# A minibinder against a Paenibacillaceae site-specific integrase

The target is a site-specific integrase from Paenibacillaceae, possibly just one domain of it. The site is mostly helical, with some loop residues, and mixes nonpolar side chains with threonines and basic residues. The binder is a 67-residue miniprotein. All structures and binding outcomes here come from computation, not measurement.

Target sequence: MTKRCIDDLIDSFTVYLEINRNYSKGTVENYNRTMVRLASWLKETRNITYIEDITANDLQLFLGTLKHPKHTTNTNKRHPKLGTVFAATTRARIISSIKQFFKWAVKQQYLRYDVSQL

Starting binder: SFELTEEVLEKIELIIDILEEYFDKRGKDEDDIEEFIDKNIEKLAKIISEASSEKELEQYLYELLSQ

Each trial modifies the working design, the best so far, and is compared with it. Swaps carry forward only where stated.

## Around target Phe86 and Arg93

Swapping binder Ile48 to Trp is expected to hurt badly. The isoleucine, in helix 2, rests against target Leu82 and Phe86. The variant cannot be placed reliably, so crowding by the much larger ring is only an inference.

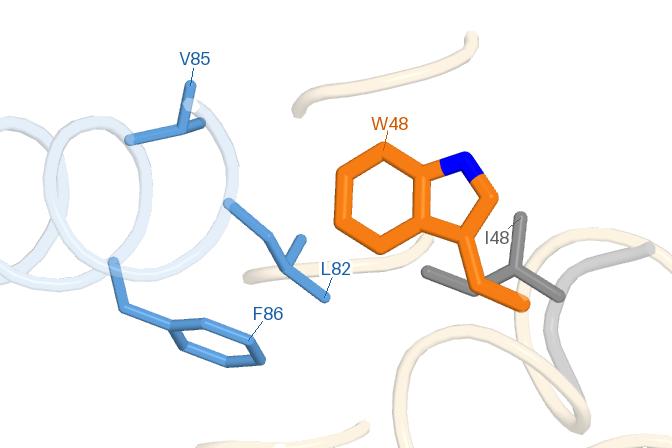
Ile48 to Trp, with the old side chain gray, the new one orange, and target Leu82, Val85 and Phe86 blue. In every panel, a dashed line is a polar contact in that particular model; a bond that most other predictions lack is treated as absent in the text.

Glu13 to Asp, in binder helix 1, is predicted to be harmless, though no gain. The shorter acid preserves both the salt bridge and the backbone hydrogen bond to target Arg93. Elsewhere, binder Asp24 stops packing against target Arg33, at no evident cost.

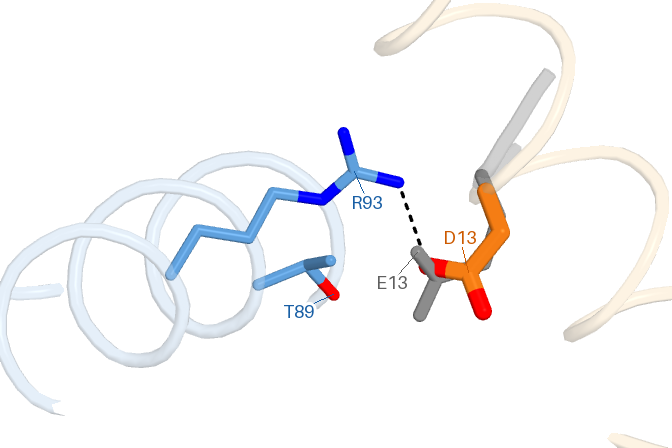
Glu13 to Asp beside target Thr89 and Arg93.

Ala45 to Gln comes out behind in the prediction. The small helix 2 alanine sits against target His79, where a long polar side chain may not fit, but there is no dependable model of the variant to confirm this.

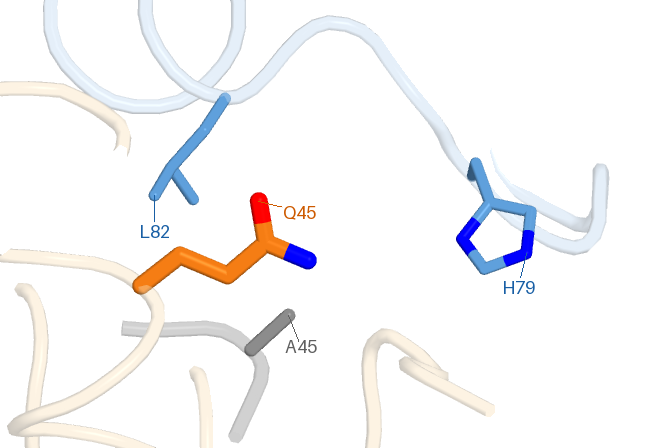
Ala45 to Gln near target His79 and Leu82.

Together, Glu13 to Val and Ile16 to Asn are expected to reduce affinity. Binder Glu13 pairs with target Arg93, while Ile16 lies across target Phe86, Thr89, Thr90 and Arg93. The new contacts are uncertain, and losing either the charge or the nonpolar surface could be responsible.

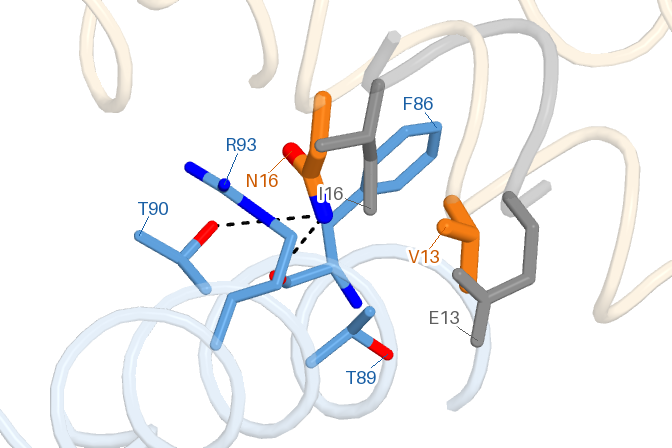
Glu13 to Val and Ile16 to Asn with target Phe86, Thr89, Thr90 and Arg93.

Asp31 to Gln leaves the prediction essentially unchanged. Both side chains only graze target Arg37 from helix 2, so little is given up or added.

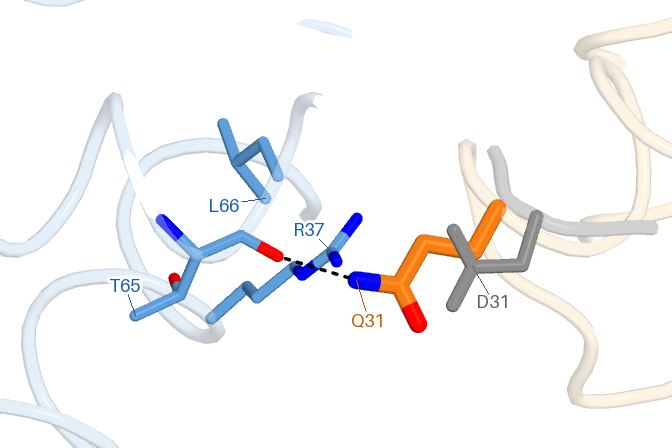
Asp31 to Gln near target Arg37, Thr65 and Leu66.

A trial combining Glu20 to Asp with Ile37 to Phe is inferior by the score. In the working design, Glu20 forms a salt bridge with target Arg93 and Ile37 leans on target Phe86. Shorter reach or added bulk might be the problem, but the variant has no trustworthy placement.

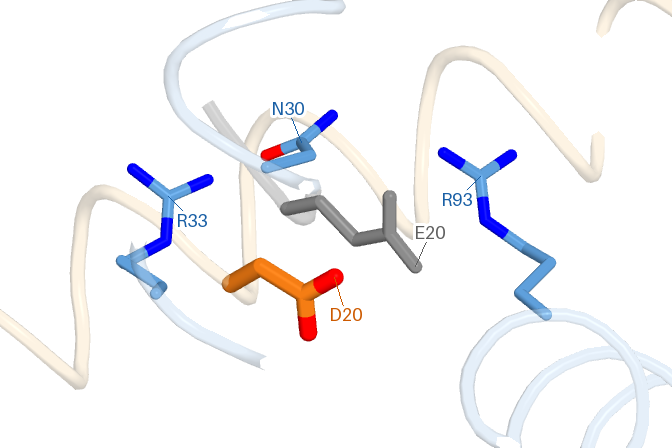
Glu20 to Asp with target Asn30, Arg33 and Arg93.

Ile15 to Leu with Asp17 to Asn is predicted to be harmful. These helix 1 swaps reshape a side chain touching target Phe86 and neutralize a partner of target Arg93. How the variant sits is unclear, and neither swap can be singled out.

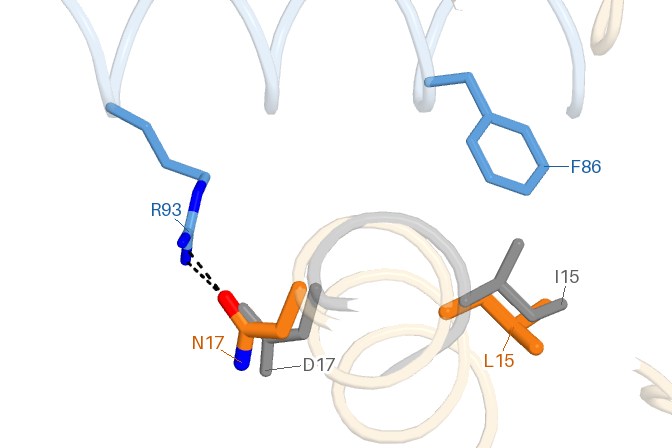
Ile15 to Leu and Asp17 to Asn beside target Phe86 and Arg93.

## Around target Arg33, Arg37 and Thr90

Asp24 to Phe is expected to enhance affinity greatly, and it joins the working design. The aspartate, at the end of helix 1, makes a salt bridge with target Arg33 but also lies near the negative charge of target Glu29. Phenylalanine instead lies against target Asn30 and Arg33. Relief from repulsion and a broad packing surface probably outweigh the lost ion pair.

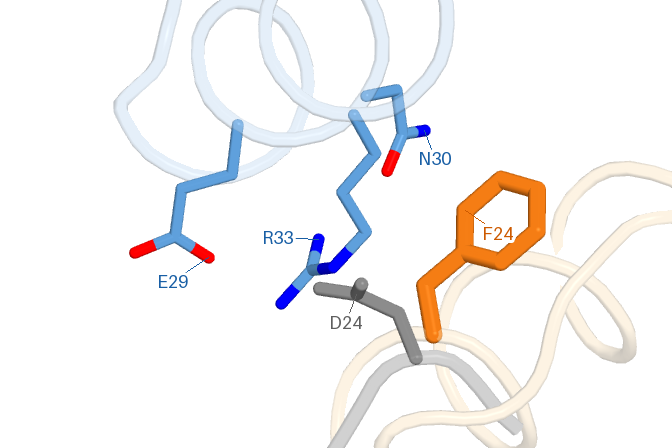
Asp24 to Phe among target Glu29, Asn30 and Arg33.

The prediction puts Ile33 to Val plus Asp38 to His behind the working design. In helix 2, Ile33 brushes target Thr90, whereas valine makes no consistent contact. Binder residue 38 stays loosely near target Thr75 and Asn76 but leaves Thr73. The cost may be indirect, since binder Glu34 loses its hydrogen bond to target Thr90.

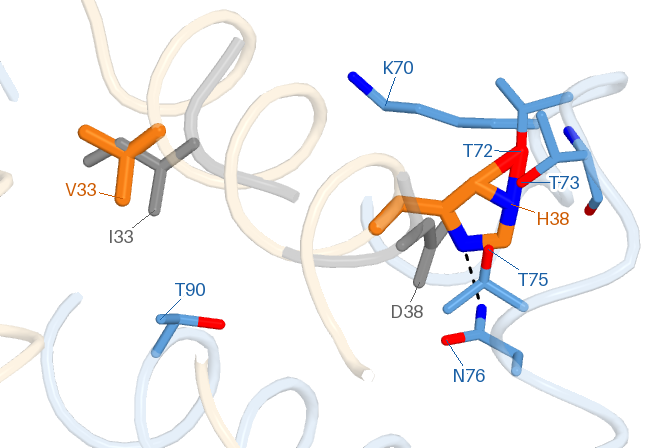
Ile33 to Val and Asp38 to His with target Thr73, Thr75, Asn76 and Thr90.

Glu30 to Leu, at the start of helix 2, is expected to hurt. Leucine still touches target Ile94 but cannot replace the salt bridge to target Arg37, and the hydrogen bond from binder Glu34 to target Thr90 again disappears. Polar contacts seem to be surrendered with nothing in return.

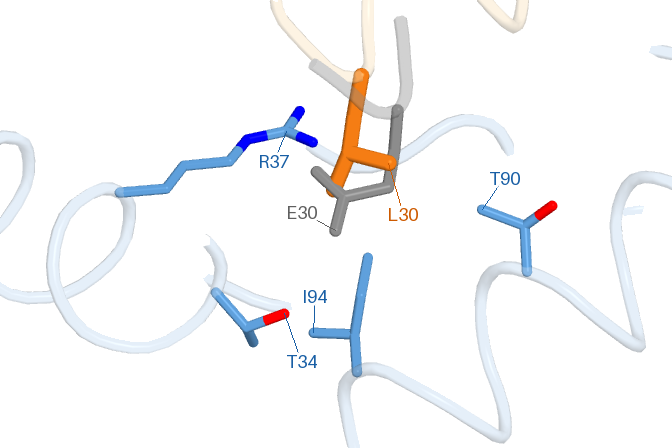
Glu30 to Leu near target Arg37, Thr90 and Ile94.

Glu30 to Tyr and Asp31 to Tyr together come out ahead in the prediction, and both are kept. Each acid had paired with target Arg37. Now binder Tyr30 covers target Thr90 and Ile94, while Tyr31 lies against target Arg37 and Leu66 and hydrogen-bonds to Thr65. Binder Asp29, in the preceding loop, takes over the salt bridge to Arg37. That replacement and the wider packing may explain why losing Glu30 is affordable here but not with leucine.

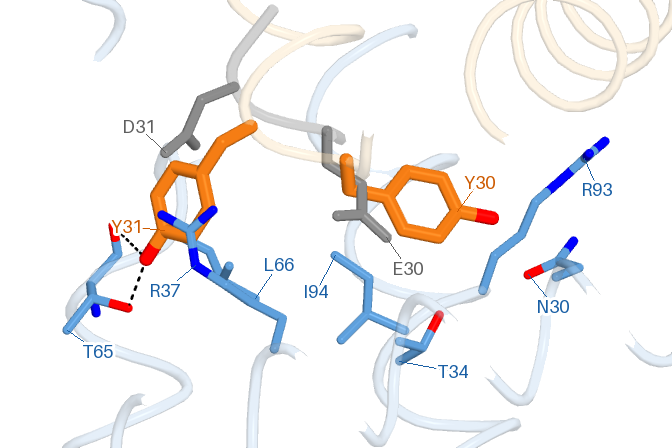
Glu30 to Tyr and Asp31 to Tyr with target Arg37, Thr65, Leu66 and Ile94.

Ile12 to Val with Ile37 to Leu is about level by the score. Valine retains target Val85 and Phe86 but no longer reaches Leu82, and leucine maintains the Phe86 contact. Binder Leu9 and Tyr30 pick up target Val85 and Arg93, respectively, while binder Phe24 and Ile48 let go of target Arg33 and Phe86. The shifts appear to cancel.

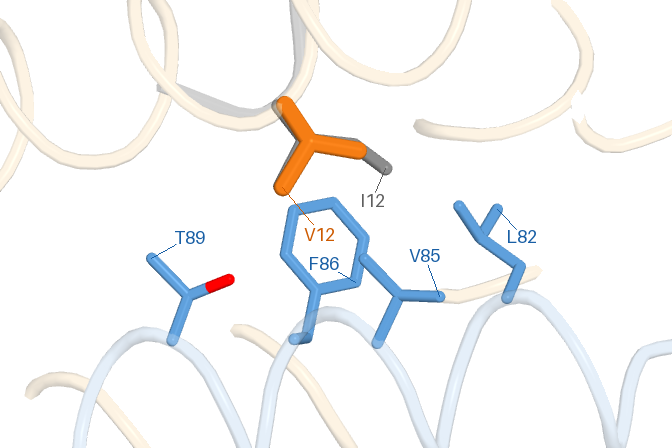
Ile12 to Val beside target Leu82, Val85, Phe86 and Thr89.

Pairing Ile16 to Gln with Glu34 to Asp is predicted to be harmful. Glutamine gains a hydrogen bond to target Thr90 but loses isoleucine's contact with target Phe86. The shorter acid still bonds to Thr90 and packs there, rather than against target Lys67. As with the asparagine trial, this suggests that binder position 16 should stay nonpolar, though neither trial isolates it.

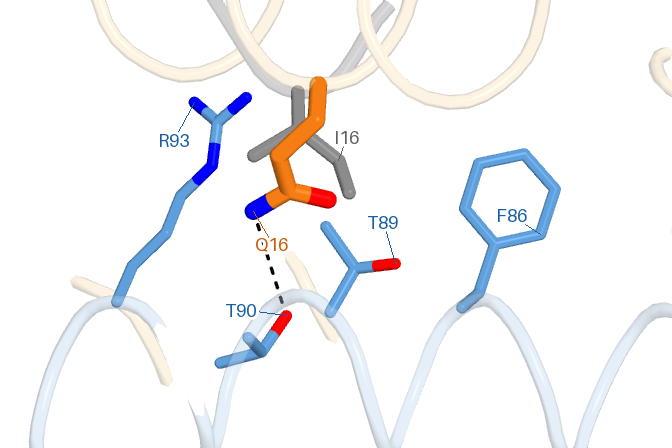
Ile16 to Gln facing target Phe86, Thr89, Thr90 and Arg93.

## Around target Leu66 and the flanks of the site

Leu4 to Ile and Glu34 to Arg are jointly expected to help, and both enter the working design. In the binder's N-terminal loop, Leu4 at this stage touches only target Val85, while isoleucine also reaches Lys81 and Leu82. In helix 2, arginine keeps the hydrogen bond to target Thr90, trades packing against Lys67 for Leu66 and Ala87, and bonds to the Ala87 backbone. Its long chain, tipped with hydrogen-bond donors, plausibly suits this spot, but either swap could supply the gain.

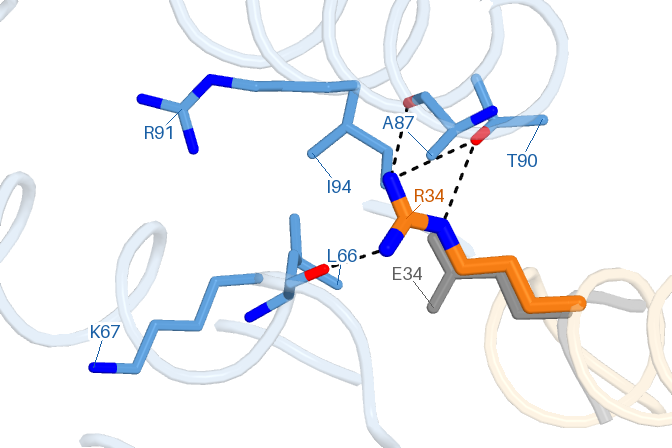
Glu34 to Arg among target Leu66, Lys67, Ala87 and Thr90.

Glu20 to Arg with Lys25 to Tyr is far inferior by the score. Binder Glu20 hydrogen-bonds to target Asn30 and pairs with target Arg93. Arginine merely packs against Asn30 and brings a positive charge close to Arg93. Tyrosine settles against target Glu29, which the lysine hardly reached. Farther off, binder Tyr31 loses its packing with target Thr65, and binder Arg34 its hydrogen bonds to target Ala87 and Thr90. Charge reversal is the likeliest cause, although it is not tested alone.

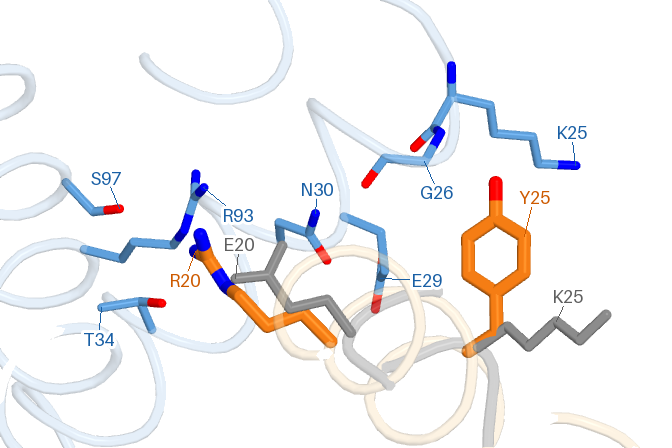
Glu20 to Arg and Lys25 to Tyr with target Glu29, Asn30 and Arg93.

Swapping Tyr31 to Glu is expected to reduce affinity. Glutamate forms a salt bridge with target Arg37 but gives up the ring's packing against target Thr65 and Leu66 and the hydrogen bonds to Thr65. Binder Arg34 also stops packing against target Ala87. Tyrosine's fit appears to be worth more here than a complementary charge.

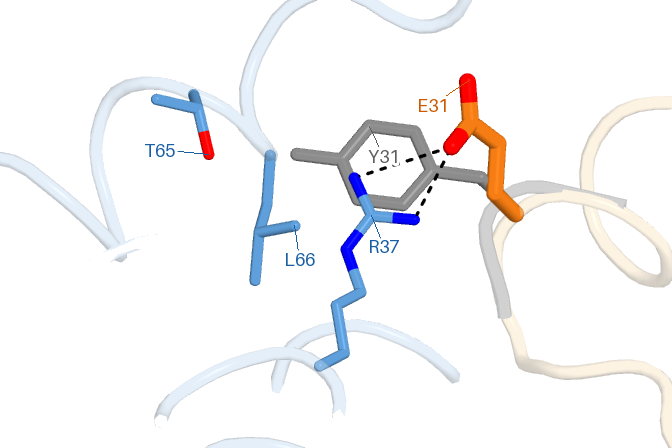
Tyr31 to Glu beside target Arg37, Thr65 and Leu66.

Glu42 to Arg plus Leu44 to Met, both in helix 2, is predicted to be neutral. Methionine touches target Phe86 as leucine does. Arginine still lies against target Arg78, but a salt bridge becomes a meeting of like charges. The contacts do not explain why this is tolerated.

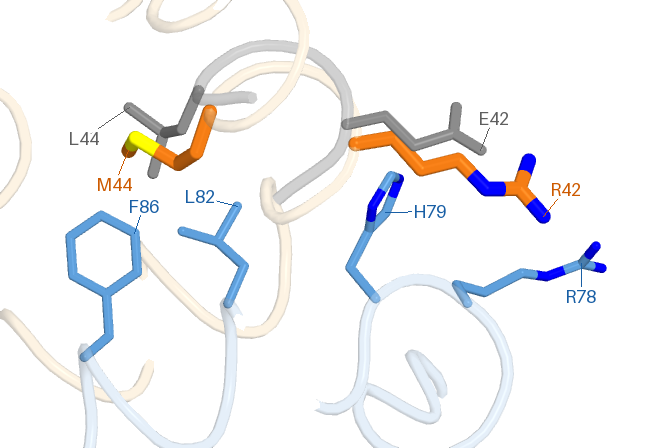
Glu42 to Arg and Leu44 to Met with target Arg78, His79, Leu82 and Phe86.

## The whole interface

The best design overall carries Leu4 to Ile, Asp24 to Phe, Glu30 to Tyr, Asp31 to Tyr and Glu34 to Arg. It comes out far ahead of the start in the prediction, and its interface is modelled with confidence.

Final binder: SFEITEEVLEKIELIIDILEEYFFKRGKDYYDIREFIDKNIEKLAKIISEASSEKELEQYLYELLSQ

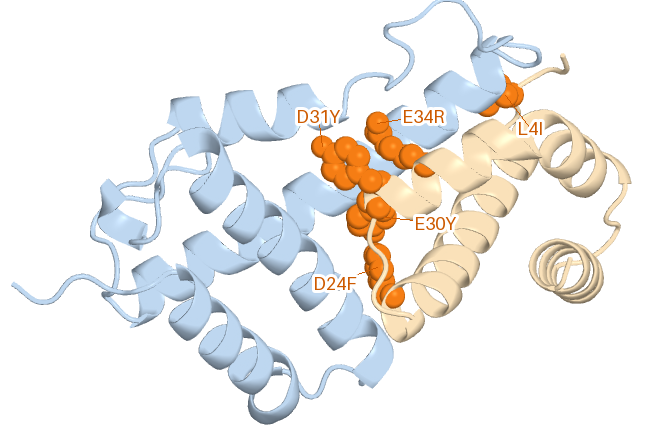
The final complex, with the target pale blue, the binder pale orange and side chains that differ from the start as orange spheres.

The predictions favor a nonpolar face over target Leu82, Val85 and Phe86, built from binder positions 2, 4, 12, 15, 16, 37, 41, 44 and 48, mostly with medium-sized aliphatic side chains. They also favor keeping acids at binder 13, 17 and 20 around target Arg93, and a small residue at 45.

Although the site is rich in arginine, acids are not always its best predicted partners. The models prefer phenylalanine at binder 24 against target Asn30 and Arg33, and tyrosine at 31 against target Arg37, Thr65 and Leu66, with binder Asp29 supplying the nearby charge. Binder Ile4, Tyr30 and Arg34 are favored too, but only as members of paired swaps.

The predictions argue against tryptophan at binder 48, glutamine at 45 and leucine at 30. Less certainly, since the evidence comes from pairs, they also disfavor a polar residue at 16, an aromatic ring at 37 and a positive charge at 20 facing target Arg93.